The binder covers an arginine-rich face of the ribonuclease P protein component, where helices, strands and loops meet and hydrophobic side chains lie among the positive charges.

Target sequence: MLPTENRLRRREDFAAAVRRGRRAGRPLLVVHFRSGLTSGDRDPHASGGSAPPARAGFVVSKAVGGAVIRNLVKRRLRHLMRDRLDRFPAGSLVVVRALPGAGEAGHDQLARDLDTAVQRLLGGVPR

The starting design is an acidic, 63-residue minibinder with an N-terminal loop and two helices.

Starting sequence: DEEDEEYDEEEWAEFIAAFDAWMDEFSDVESQWDRAGIDDDELADLMEDVFTDFVDDFEASQQ

This is the structural model for those sequences.
Amino acid sequence: MLPTENRLRRREDFAAAVRRGRRAGRPLLVVHFRSGLTSGDRDPHASGGSAPPARAGFVVSKAVGGAVIRNLVKRRLRHLMRDRLDRFPAGSLVVVRALPGAGEAGHDQLARDLDTAVQRLLGGVPR
Amino acid sequence: DEEDEEYDEEEWAEFIAAFDAWMDEFSDVESQWDRAGIDDDELADLMEDVFTDFVDDFEASQQ
């Protein structure tokens, strides 16, 4: 289960991730990511202005399967993202969309696709 | 690999246009949820549900 502070819940936040974010497509899922505020403030004690933690939302459409399968996939993706959210900068907005194969995939397959997508979005191509 | 093509640019443009229209229509509903005092976890569930419904409708329209 994802903590409340790590959940997307605003229409505009979904839109920011989907419209203006980067995306990485994998066989089992697509990840949309928009970076949040970058800390450029030299004052580490700025009160009341702490950046919110990264937030994620999950989309598992009917293309994935029936209701039981969709609920299972959504719970797996929430669990996997919970362990990975601390890799995202504060203020990050993340939307994870399952693709049709996700309902048939094993846990390790979903985890590898998620990790690959996250690495592409956060790492970029180093020089 | 051999399928290194990006998302179809035209399909993506259609998706974004439909998404923008949906976003405009949904702003009033979101305001009503705020006034109803829906807690943050329920709000997240609701938003995920309606966005998923939009995706379902868009995918069906592609048939």

All structures and effects here come from comparing computational predictions, and none was measured. Each swap is made on the best design so far, called the parent.

## Leu43 in the second helix

What does the polar swap Leu43→Gln do? Predicted binding stays about the same, so the parent stands. Leucine rests against the target's Arg9, and glutamine keeps that contact while adding a hydrogen bond. Elsewhere, one salt bridge forms and another breaks, so the changes may cancel.

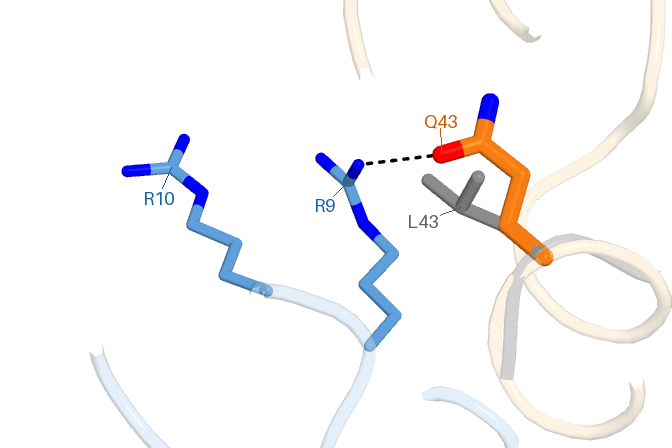
Leu43→Gln beside target Arg9 and Arg10, with the old side chain gray, the new one orange and target residues blue. Only one of the repeated predictions is pictured each time, with dashes for its possible hydrogen bonds; only those that persist from model to model count as bonds in the text.

## Glu48 in the second helix

How does Glu48→Phe fare? It is a far poorer predicted binder and is dropped. Glutamate forms salt bridges with the target's Arg7 and Arg78, lies against Gly57 and Phe58, and hydrogen-bonds to the Phe58 backbone. Phenylalanine cannot supply those polar bonds, a likely cause, though its own placement is too uncertain to describe.

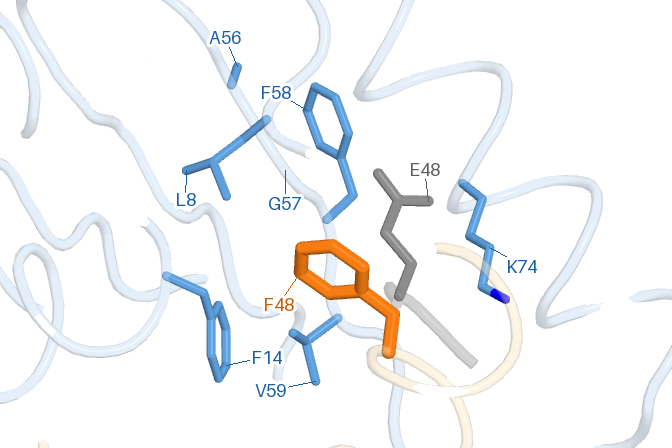
Glu48→Phe among target residues including Phe14, Gly57, Phe58 and Lys74.

## Asp56 in the second helix

Does removing a charge with Asp56→Asn matter? The modelled interaction is essentially unchanged, and aspartate stays. Both residues contact the target's Ser61 and Lys62 and hydrogen-bond to the Lys62 backbone, a job that needs no charge.

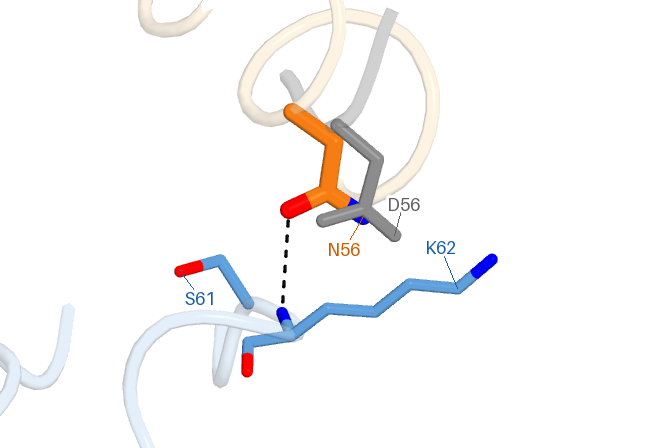
Asp56→Asn next to target Ser61 and Lys62.

## Trp12 in the first helix

What happens when Trp12→Asp replaces a large ring with a small acid? Predicted binding holds level, and tryptophan remains. Its packing against the target's Arg23 and His32 gives way to contact and a salt bridge with Arg23 alone. Charge pairing may make up for the lost surface.

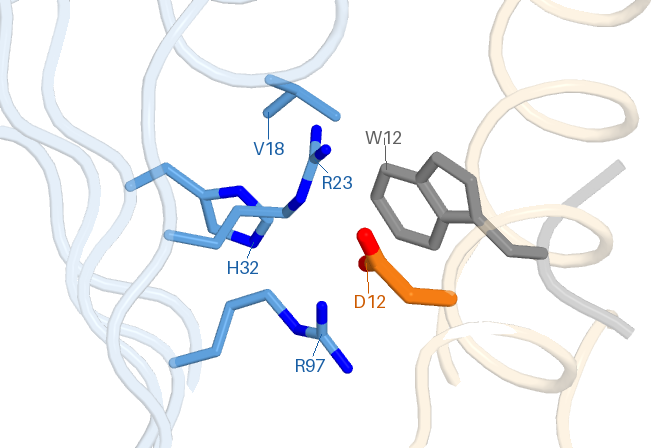
Trp12→Asp with target Val18, Arg23, His32 and Arg97.

## Asp4 in the loop

What comes of Asp4→Tyr? It is predicted to strengthen binding greatly, and this design becomes the parent. Aspartate has no stable partner, whereas tyrosine lies against the target's Arg26, Pro27 and Leu99, and its backbone hydrogen-bonds to that of Gly25.

Nearby, binder Glu6 gains salt bridges to target Arg23 and Arg97 and contact with Val30, while binder Tyr7 leaves Arg23. The ring plausibly anchors the loop on a partly hydrophobic patch.

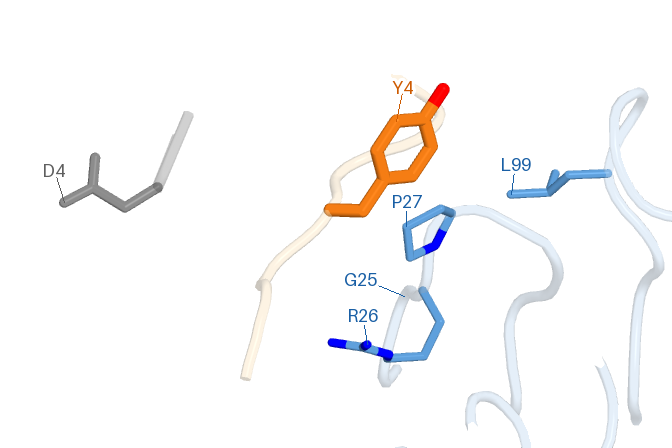
Asp4→Tyr by target Gly25, Arg26, Pro27 and Leu99, with the old binder laid onto the new pose.

## Tyr4 in the loop

Does deleting the hydroxyl with Tyr4→Phe make a difference? The two are comparable predicted binders, so tyrosine is kept. Phenylalanine loses the backbone bond to the target's Gly25 but still covers Arg26, Pro27 and Leu99, suggesting that the ring is what counts.

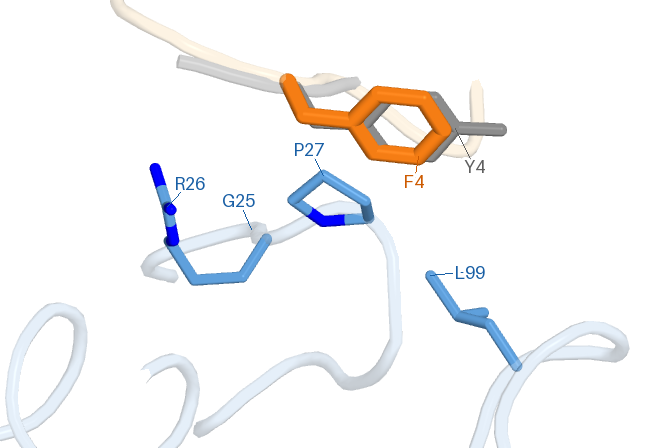
Tyr4→Phe with target Gly25, Arg26, Pro27 and Leu99.

## Thr52 in the second helix

What about trimming a methyl group with Thr52→Ser? Modelled binding hardly moves, and threonine stays. Contact with the target's Val59 is exchanged for a hydrogen bond to the Val60 backbone. That bond may also offset packing lost by binder Phe26, Met47 and Val55.

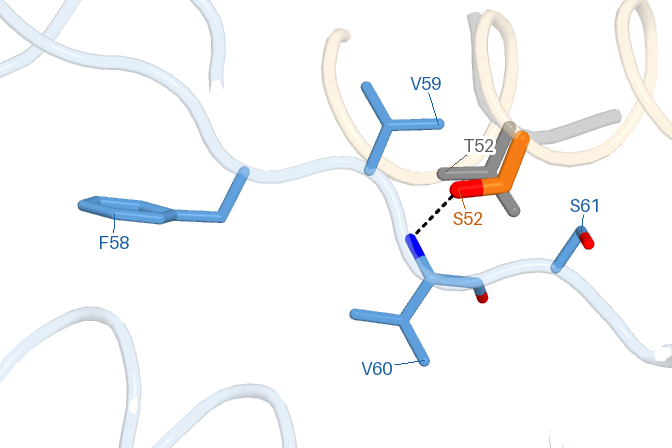
Thr52→Ser alongside target Phe58, Val59, Val60 and Ser61.

## Glu59 near the C-terminus

How does Glu59→Leu affect the design? The modelled interaction gets weaker, so glutamate is retained. It only grazes the target's Ser61 and Ala63, and leucine grazes just Ser61. Binder Glu6 also loses its salt bridge to target Arg23, but the local contacts offer little explanation.

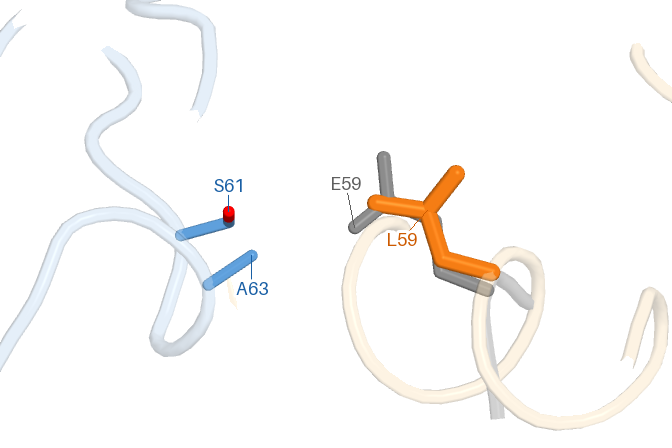
Glu59→Leu near target Ser61 and Ala63.

## Ala44 in the second helix

What does an extra acid, Ala44→Asp, bring? It is predicted to weaken binding sharply and is discarded. Alanine sits against the target's Arg7, while aspartate contacts and forms salt bridges with both Arg7 and Arg9.

However, binder Asp40 loses its own bridge to Arg9, and binder Asp41 its packing against target Thr4. The new acid may crowd its acidic neighbours and compete for their partners.

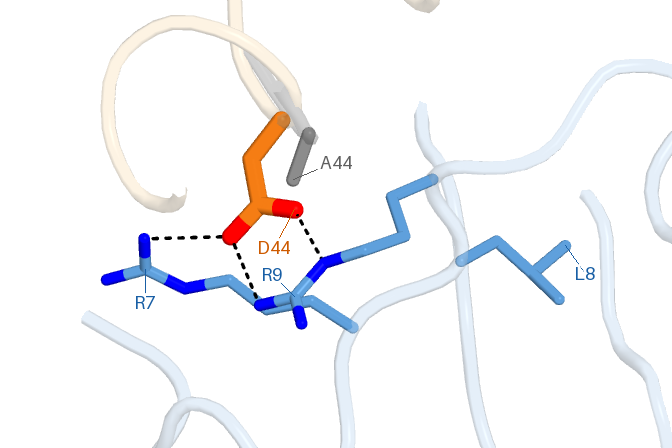
Ala44→Asp beside target Arg7, Leu8 and Arg9.

## Glu2 in the loop

What is the effect of Glu2→Phe? Predicted binding is much the same, and the parent stands. Glutamate's backbone hydrogen bond with the target's Arg26 gives way to a glancing touch, and binder Met23 loses contact with target Glu12. The ring seems to find little to hold.

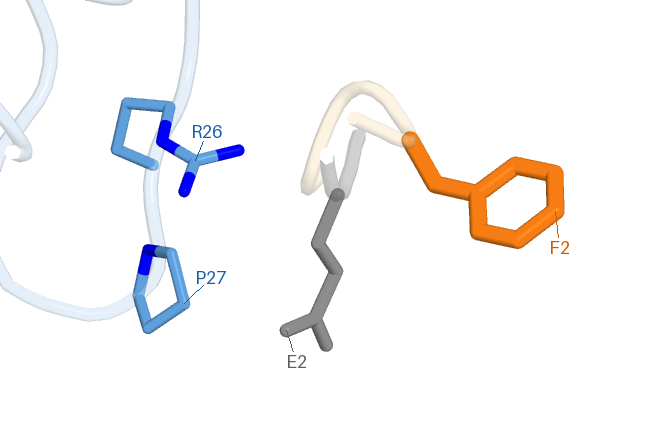
Glu2→Phe near target Arg26 and Pro27.

## Phe19 in the first helix

How does a smaller hydrophobic residue, Phe19→Leu, compare? It gives a better predicted binder, which becomes the parent with Tyr4 still in place. Phenylalanine touches the target's Ala15, Val18 and Arg19, while leucine touches only Ala15.

The binder's loop shifts too. Its Glu5 takes over the salt bridge to target Arg23 from Glu6, which now hydrogen-bonds to target His32 and lies against Arg97. Binder Tyr4 and Glu6 both leave target Leu99. Less bulk may let the binder settle more favorably, though leucine's own contacts do not explain the gain.

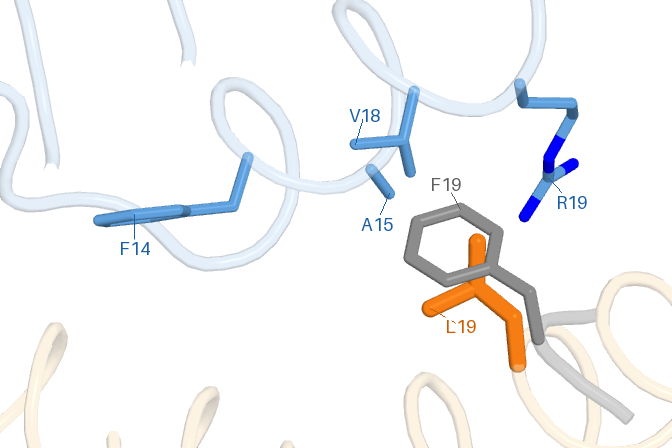
Phe19→Leu with target Phe14, Ala15, Val18 and Arg19.

## Glu6 in the loop

What follows from Glu6→Pro? The modelled interaction weakens, and glutamate stays. Proline keeps contact with the target's Val30 and adds Leu99, but gives up the hydrogen bond to His32 and salt bridge to Arg97. Binder Tyr4 also leaves target Gly25. New packing elsewhere apparently cannot repay these losses.

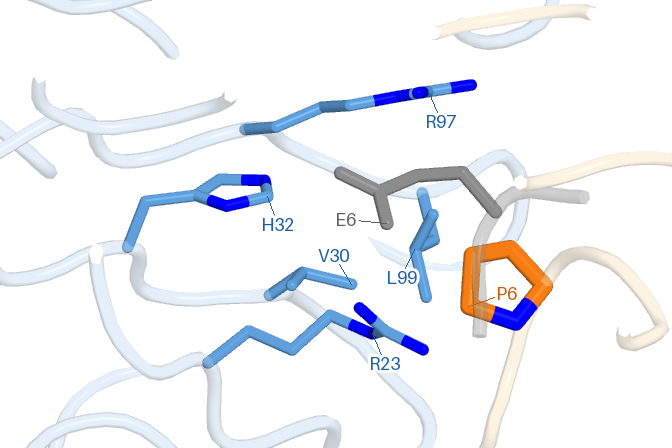
Glu6→Pro among target Arg23, Val30, His32, Arg97 and Leu99.

## A larger ring at position 2

How does Glu2→Trp turn out? It leaves predicted binding about level and is not carried forward. Glutamate in this parent only skims the target's Gly25, Arg26 and Arg120, and tryptophan skims the latter two. Contacts reshuffle elsewhere with no evident net benefit.

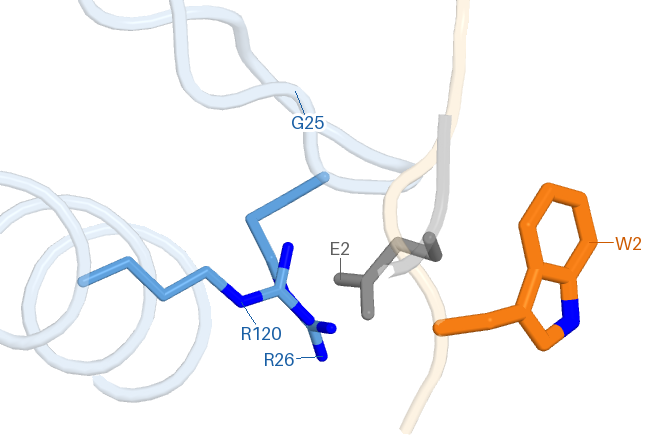
Glu2→Trp near target Gly25, Arg26 and Arg120.

## Ile16 in the first helix

Does moving a branch point with Ile16→Leu matter? The computed interaction is about as strong as before, so isoleucine remains. Both side chains lean on the target's Arg19, which appears to accept either shape.

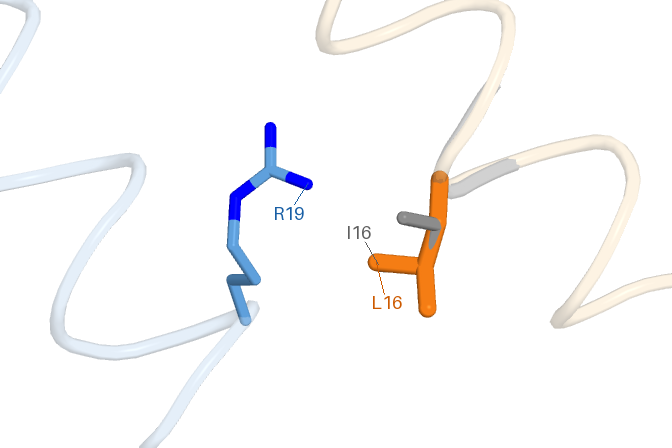
Ile16→Leu beside target Arg19.

## A shorter acid at position 2

What does Glu2→Asp do? It is predicted to weaken binding and is set aside. In place of glutamate's light contacts, aspartate makes a backbone hydrogen bond to the target's Arg120, as does binder Asp1. Meanwhile, binder Glu6 loses its bond to target His32 and its packing against Val30 and Arg97. Attaching the tip may pull the loop from a better position.

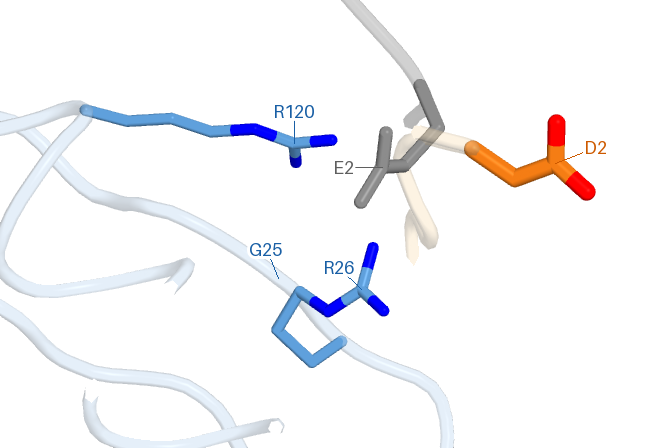
Glu2→Asp with target Gly25, Arg26 and Arg120.

## A different ring at position 12

How does Trp12→Tyr compare? It is a poorer predicted binder, so tryptophan is kept. Tyrosine hydrogen-bonds to the backbone of the target's Val18 and Arg19 instead of covering Arg23 and His32. Aspartate, tolerated here on an earlier parent, still engages Arg23, so that partner may matter more than having a ring.

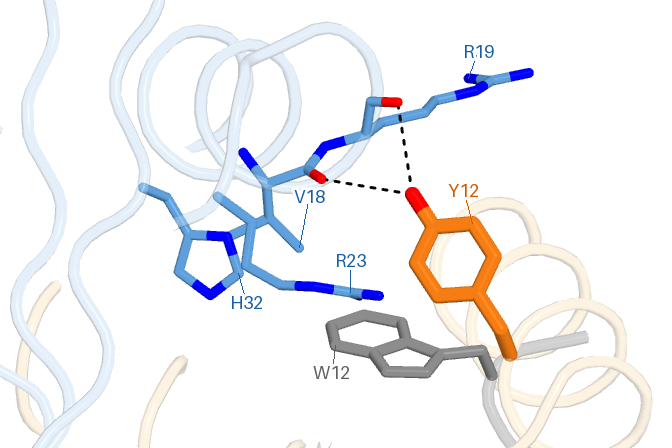
Trp12→Tyr among target Val18, Arg19, Arg23 and His32.

## What this target wants

The best design carries Asp4→Tyr + Phe19→Leu. It is a far better predicted binder than the start, with a confidently modelled interface.

Final sequence: DEEYEEYDEEEWAEFIAALDAWMDEFSDVESQWDRAGIDDDELADLMEDVFTDFVDDFEASQQ

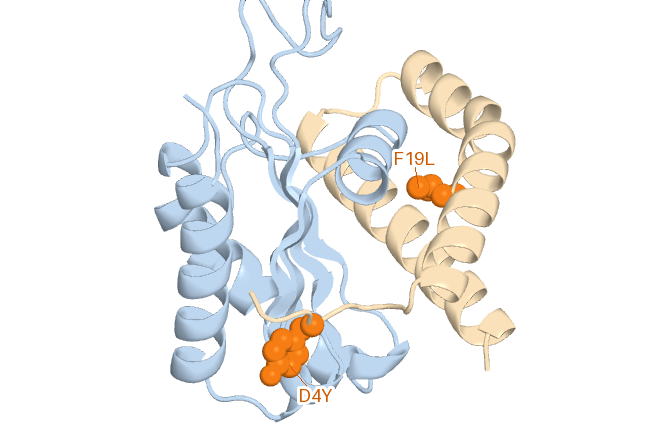
The final complex, with the target pale blue, the binder pale orange and its changed side chains, Tyr4 and Leu19, as orange spheres.

The predictions favor hydrophobic packing bordered by well-placed acids. Binder Leu19, Met23, Met47, Phe51 and Val55 cover the target's Phe14, Ala15, Val18 and Val59, while binder Glu30, Asp34, Asp40, Asp41 and Asp45 pair with arginines. Of these positions only 19 is tested, and there leucine is preferred to phenylalanine.

Elsewhere on the binder, the models favor an aromatic ring at 4, glutamate at 6 and 48 for salt bridges and hydrogen bonds, a side chain at 12 that reaches target Arg23, and small alanine at 44. Positions 16, 43, 52 and 56 tolerate the modest swaps tried.

The predictions argue most strongly against phenylalanine at 48 and aspartate at 44, and also against aspartate at 2, proline at 6, tyrosine at 12 and leucine at 59. Even on so positive a surface, a new salt bridge can come at the expense of contacts already in place.